The target is a bacterial sporadic carbohydrate cluster protein of the TIGR04323 family.

Target sequence: MSDVCKLRGYVSSRPFLGERVPQHVQNLVIRDYCGKAGFPYLLSSTEYAMPGCFIILRQLMNELTRGNGIATYSLFMLPKAAYQRLQIYTSIINSGASLHAALEGLSIYTSDDIERVEDLWSVQKIMHLCPQSVIMK

Starting minibinder: SPRVEPTEEERRELQELLRDLIRENLGDLSPAKVERLVAMNMEPLAGDPVLFRQFMAAVEARK

Here is the predicted structure of the unmutated complex.
């Protein structure tokens, strides 16, 4: 019975995708995800508001133990640069841990999951670019 | 916001725009992956009338 995956929450006050979501809402969404999936939800940590800062995320990654994980509110809270996301995914996978995006209902346990998640980042990039592509020279 | 139901012609034109954008911006992908990404991009458009109209304007601008 002691094999239950436990998740640490990761929330942030910074906007993503043009939206700012209150931290209480972020925690409710993560808690709902954990409850539906049967994960004990541990205390969450809040990232610093400075743009491009992921100090708290990296601290959570350093604290991870095998069989446990981190639950973010949204996939799109992760770094905008693909190489930084790949470092995060790889580090978590190599620790024998998991990464979860509660809003999207996604999880990353293995390298195969990386491609699926990065497809969603590609979709978001296309959705963001189309209105700008109408601007002709 | 209300859901958008594109006409058959609108759907076809949007899918072609998405194929173009995907190929232009995401590198050399297999035909199967291109079609999967097209299908994935159609869902947000149906849920966002403003974004849908912006994409349709891009369709017209490219003609």
């Amino acid at each position: 019975m002691s094999d239950v995956c436990k998740l640490r929450g990761y929330v942030s006050s910074r906007p993503f995708l043009g939206e700012r979501v209150p931290q209480h809402v972020q925690n409710l969404v993560i808690r709902d995800y954990c409850g539906k999936a049967g994960f004990p939800y541990l205390l969450s940590s809040t990232e610093y508001a400075m743009p491009g800062c992921f100090i708290i995320l990296r601290q959570l990654m350093n604290e991870l133990t095998r069989g446990n994980g981190i639950a973010t509110y949204s996939l799109f809270m992760l770094p905008k640069a693909a190489y930084q996301r790949l470092q995060i995914y790889t580090s978590i996978i190599n620790s024998g841990a998991s990464l979860h995006a509660a809003l999207e209902g996604l999880s990353i346990y293995t390298s195969d999951d990386i491609e699926r998640v990065e497809d969603l980042w590609s979709v978001q990039k296309i959705m963001h670019l189309c209105p700008q592509s109408v601007i002709m020279k | 916001s209300p859901r958008v139901e594109p006409t058959e012609e609108e759907r076809r034109e949007l899918q072609e725009l998405l194929r173009d954008l995907i190929r232009e911006n995401l590198g050399d992908l297999s035909p199967a992956k291109v079609e999967r990404l097209v299908a994935m991009n159609m869902e947000p458009l149906a849920g966002d009338p403003v974004l849908f109209r912006q994409f349709m304007a891009a369709v017209e601008a490219r003609k």

All structures and binding effects here come from computation, not from measurement.

## Candidate 1: N41D

N41D, in the binder's second helix, brings a large predicted gain. The starting design has no reliably modelled binding mode, whereas this one settles with Asp41 against the target's Ile126 and Met127. Those hydrophobic neighbors are not natural partners for a carboxylate, so the contacts alone don't explain the gain. This candidate becomes the reference.

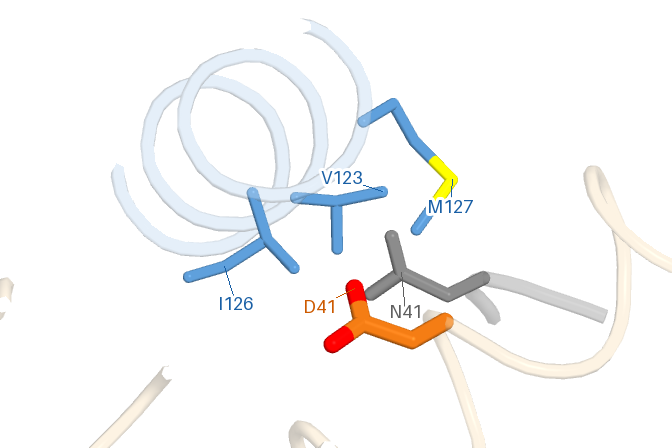
N41D beside target Val123, Ile126 and Met127, with the old side chain gray, the new one orange and target residues blue. The close-ups each come from a single predicted structure, whose polar contacts are dashed; a bond that most other predictions lack is treated as absent in the text.

## Candidate 2: G47N

With G47N, predicted affinity decreases sharply. The binder's Gly47, in helix 2, has no lasting contact with the target, yet Asn there leaves the binding mode uncertain. Glycine may allow a backbone shape the binder needs here, so it stays.

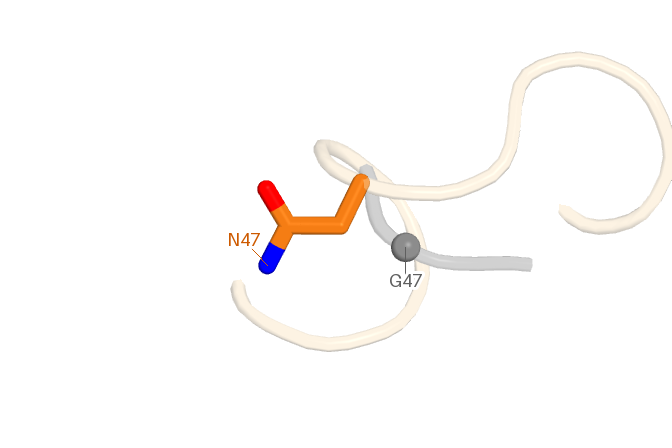
G47N overlaid on the earlier pose, with no target residue close enough to draw.

## Candidate 3: R36K

Predicted affinity increases with R36K. In binder helix 2, Arg36 forms salt bridges with the target's Glu115 and Asp119, while Lys36 keeps only the one to Asp119. Both offer positive charge to this acidic patch, and the contacts don't show why lysine does better. The reference now carries N41D/R36K.

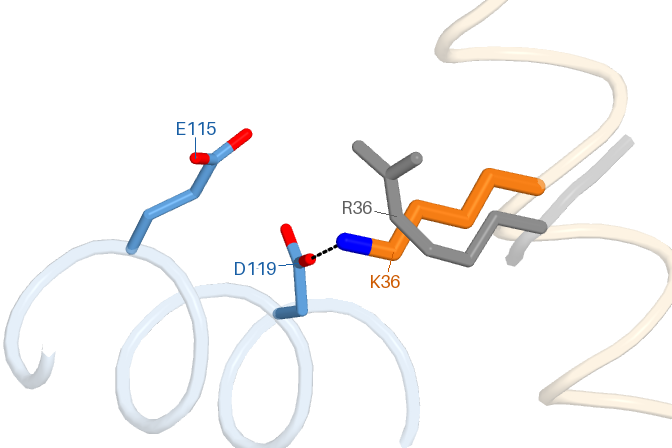
R36K with target Glu115 and Asp119.

## Candidate 4: L21I

L21I causes a large predicted loss. Leu21, on binder helix 1, rests against the target's Ile126 and Leu129, but Ile21 meets Cys130 instead. Isoleucine branches closer to the backbone, which probably spoils the fit to this hydrophobic surface despite its equal size. Leu21 is kept.

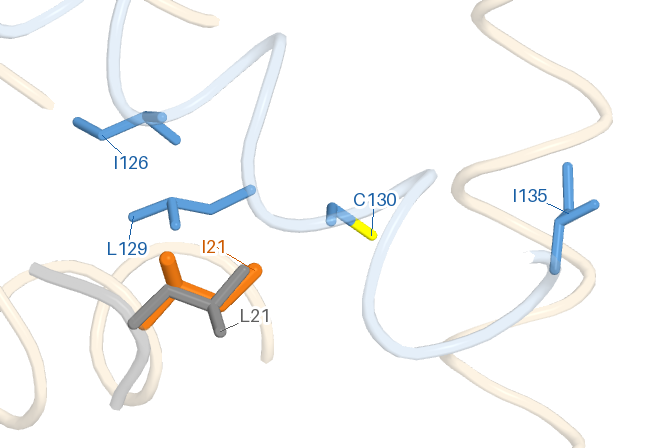
L21I with target Ile126, Leu129, Cys130 and Ile135.

## Candidate 5: E10Q

E10Q leaves predicted affinity essentially unchanged. Neither Glu nor Gln at this spot in binder helix 1 engages the target, so the charge seems dispensable. The reference stands.

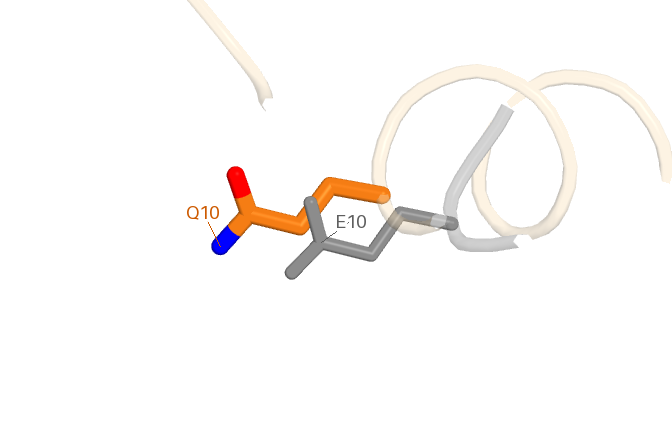
E10Q, with no target residue near enough to show.

## Candidate 6: K36D

A large predicted loss follows K36D. The binder's Lys36 pairs with target Asp119, and with Asp in its place the complex can't be modelled with confidence. A negative charge facing Glu115 and Asp119 likely turns attraction into repulsion, which fits both Arg and Lys being accepted here. Lys36 remains.

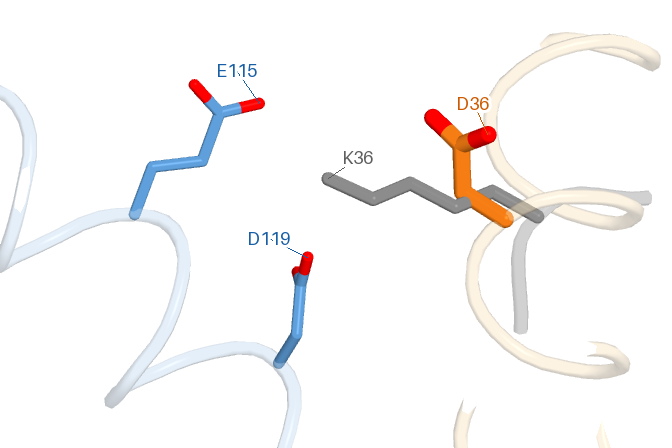
K36D with target Glu115 and Asp119.

## Candidate 7: K33L

Predicted affinity decreases steeply with K33L. Lys33, a turn before Lys36 on binder helix 2, makes salt bridges to the target's Glu115 and Asp119. Leucine cannot supply that charge, which probably explains why no dependable pose emerges. The swap is dropped.

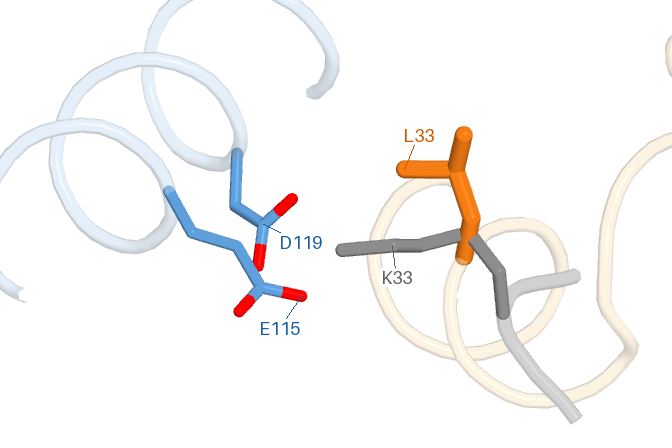
K33L overlaid on the earlier pose, with target Glu115 and Asp119.

## Candidate 8: V50E

For V50E, predicted affinity holds about level. This position in binder helix 3 stays clear of the target as either Val or Glu, and it appears to tolerate a charge. The reference keeps Val50.

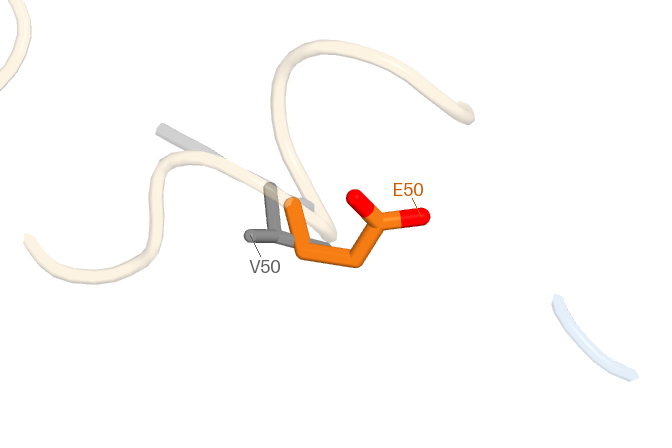
V50E, with no target residue within drawing range.

## Candidate 9: K63I

K63I gives a large predicted loss. Lys63, the binder's last residue, sits in a loop and holds no regular contact with the target, yet the Ile variant has no trustworthy pose. The contacts offer no explanation, and the swap is discarded.

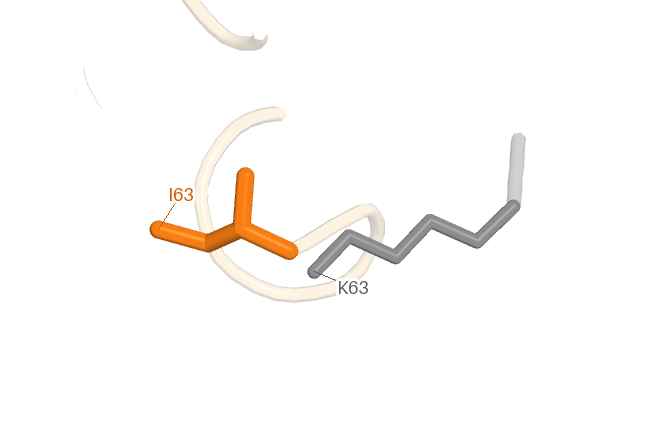
K63I overlaid on the earlier pose, with no target residue close enough to draw.

## Candidate 10: D41S

D41S yields a predicted gain. The binder's Asp41 lies against target Ile126 and Met127, while Ser41 only grazes Val123 and Met127. Elsewhere, binder Lys33 now nestles against Asp119, and binder Phe55 loses touch with Ile126.

A small, uncharged side chain may be easier to accommodate beside this hydrophobic patch. Neutrality alone can't be the reason, though, since Asn fares worse than Asp. This candidate becomes the reference, with Ser41 and Lys36.

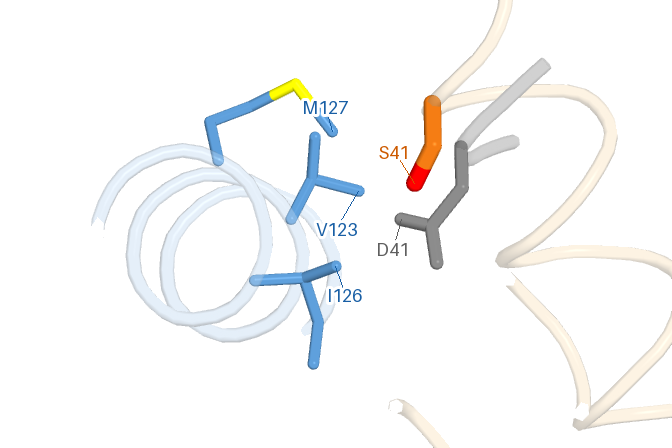
D41S with target Val123, Ile126 and Met127.

## Candidate 11: Q54G

Q54G makes no appreciable difference to predicted affinity. Gln54, on binder helix 3, leans on the target's Pro131, whereas Gly54 just brushes Cys130 and Pro131. That side-chain contact apparently contributes little. The reference is unchanged.

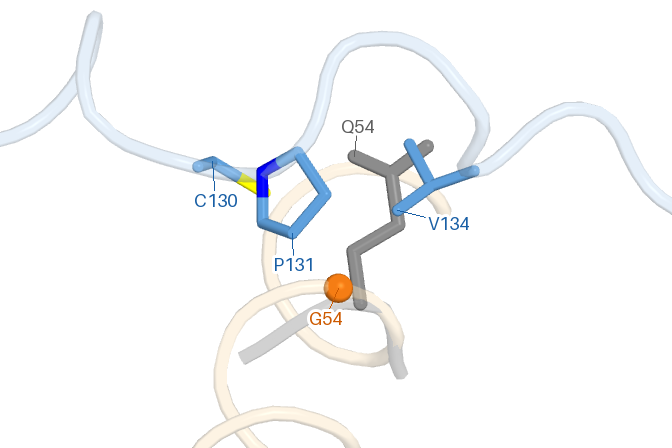
Q54G with target Cys130, Pro131 and Val134.

## Candidate 12: E13D

Predicted affinity stays much the same with E13D. The swap shortens an acidic side chain on binder helix 1, and neither version has a persistent partner on the target. Glu13 stays.

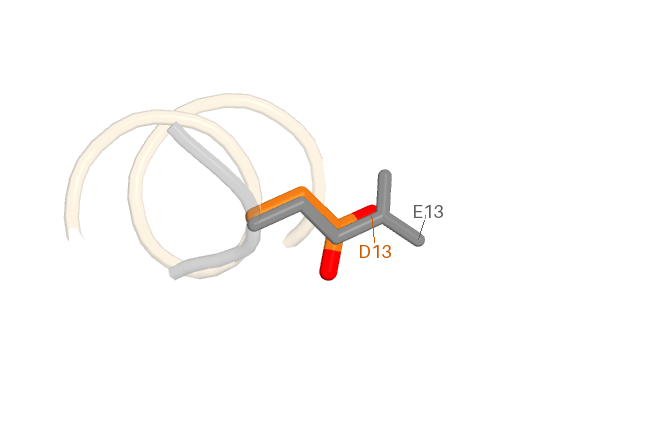
E13D, with no target residue near enough to show.

## Candidate 13: P44V

P44V produces neither a predicted gain nor a loss. Pro and Val at this position in binder helix 2 both sit against the target's Met127, suggesting that either compact nonpolar side chain will do. Binder Gln54 loses its contact with Pro131 at no evident cost. Pro44 is retained.

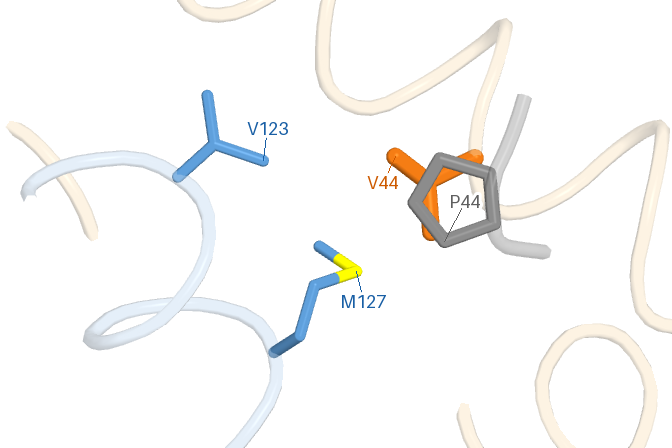
P44V with target Val123 and Met127.

## Candidate 14: D48S

With D48S comes a large predicted loss. Asp48, in the loop between binder helices 2 and 3, doesn't itself hold the target. With Ser48 the pose shifts and the new side chain meets target Leu103, while binder Asn25 loses its backbone hydrogen bond to Lys125 and Gln54 leaves Pro131.

Aspartate often stabilizes the start of a helix, so Asp48 may help hold the binder in shape. It stays in the reference.

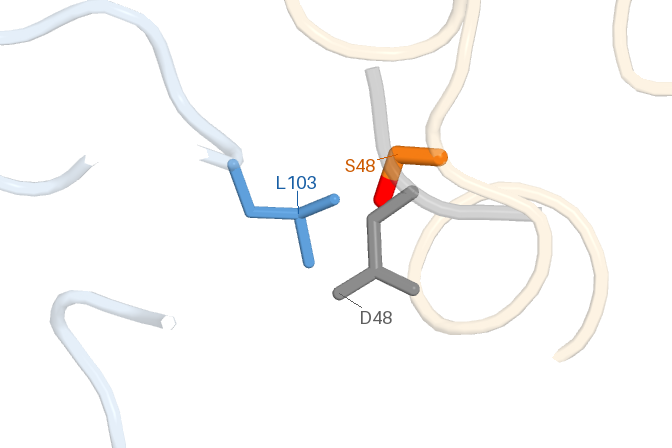
D48S with target Leu103, the old binder overlaid on the new pose.

## Candidate 15: L45I

L45I is about neutral for predicted affinity. Both side chains reach the target's Met127 from binder helix 2, although the swap costs binder Leu51 its contact with Met127 and Gln54 its contact with Pro131. This site seems less particular about branching than position 21. The reference keeps Leu45.

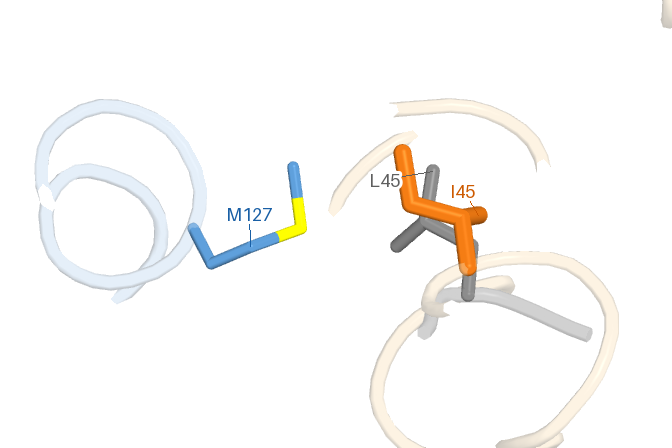
L45I with target Met127.

## Candidate 16: E10Q

E10Q, now on the Ser41 reference, again has no real effect on predicted affinity. Binder position 10 remains away from the target, and Gln54's contact with target Pro131 lapses without apparent penalty. The swap is not adopted.

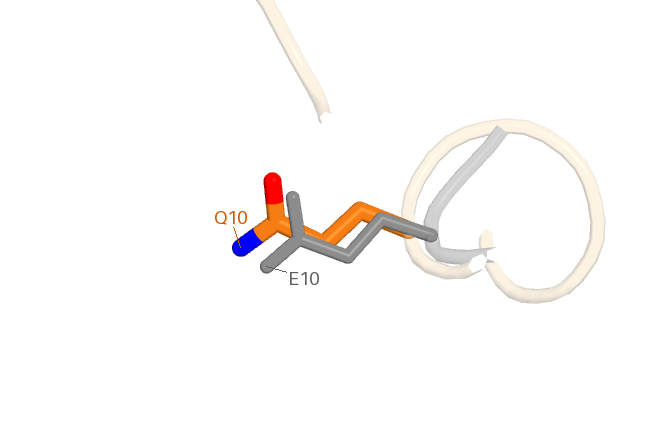
E10Q, with no target residue within drawing range.

## Candidate 17: P31D

Predicted affinity hardly moves with P31D. Neither residue engages the target from this early position in binder helix 2, and both generally suit the first turn of a helix. Pro31 remains.

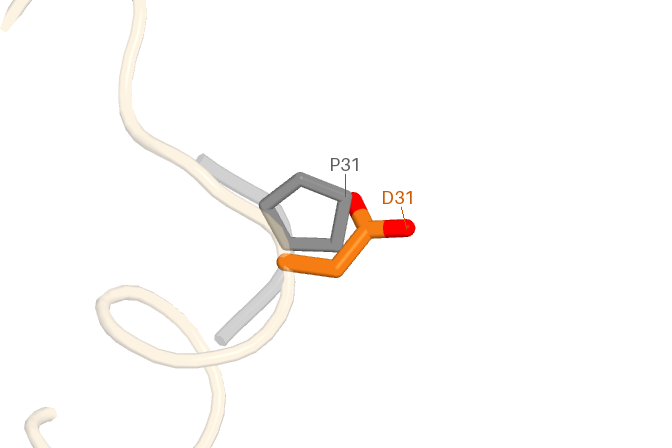
P31D, with no target residue close enough to draw.

## Candidate 18: A57N

A57N leaves predicted affinity about where it was. Ala57, on binder helix 3, skims the target's Val134, and Asn57 gives up that contact. So light a touch seems to matter little, and the reference stands.

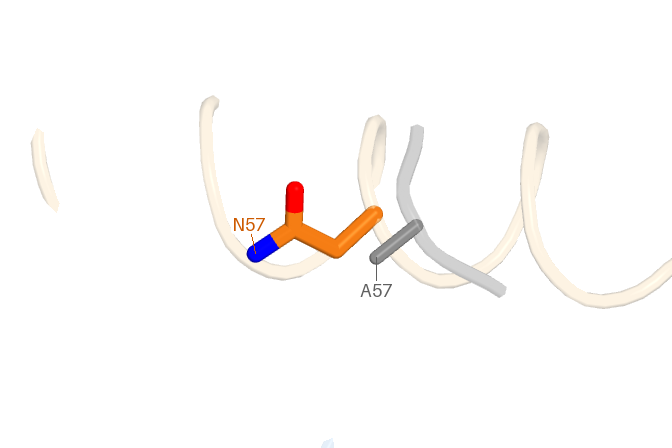
A57N, with no target residue near enough to show.

## Candidate 19: K33Q

Predicted affinity decreases greatly with K33Q. The binder's Lys33 bridges to target Glu115 and Asp119 and also lies against Asp119, while Gln33 keeps none of this. Binder Lys36 picks up a salt bridge to Glu115, but that doesn't compensate. Since polar Gln and nonpolar Leu both fare badly, positive charge is probably what matters here. Lys33 is kept.

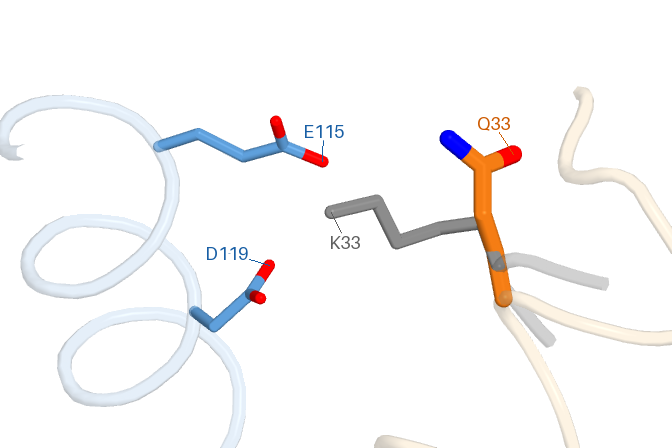
K33Q with target Glu115 and Asp119.

## What the predictions favor

The best design is candidate 10, which differs from the start by R36K/N41S. It shows a large predicted gain over the start, and its interface is modelled with confidence.

Final minibinder: SPRVEPTEEERRELQELLRDLIRENLGDLSPAKVEKLVAMSMEPLAGDPVLFRQFMAAVEARK

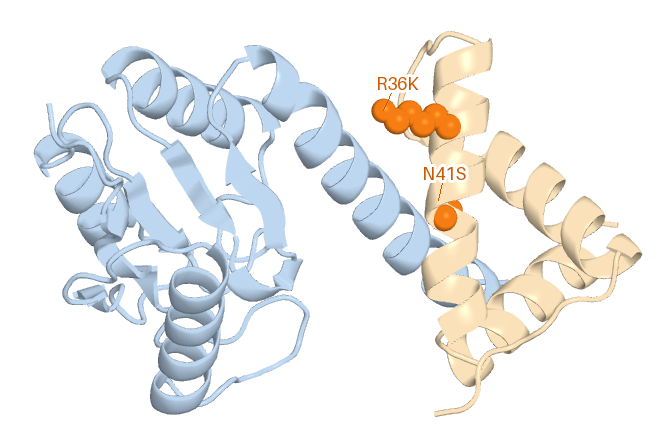
The final complex, with the target pale blue, the binder pale orange and side chains that differ from the start as orange spheres.

At the target's acidic Glu115 and Asp119, the predictions favor positive charge from binder positions 33 and 36. Lysine is the best option tried at both. Avoid neutralizing 33 or making 36 acidic.

The rest of the site mostly calls for nonpolar side chains. Binder Leu21, Ile22 and Leu26 cover target Ile126, with Leu26 also reaching Ser122 and Lys125. Binder Leu37 meets Asp119 and Ser122, and Met40 meets Asp119, Leu120 and Val123. Binder Pro44, Leu45, Leu51 and Phe55 gather around Met127, with Phe55 also touching Cys130. Binder Asn25 adds a backbone hydrogen bond to Lys125 and rests on Leu129. Of these positions, only 21, 44 and 45 were varied: 21 prefers Leu to Ile, while 44 and 45 accept similar nonpolar residues. Beside this patch, binder position 41 does best with small, polar Ser, ahead of Asp and then Asn.

Binder positions 10, 13, 31, 50, 54 and 57 tolerate the swaps tried. Lack of contact doesn't make a position safe to change, however, and the predictions favor leaving the binder's Gly47, Asp48 and Lys63 as they are.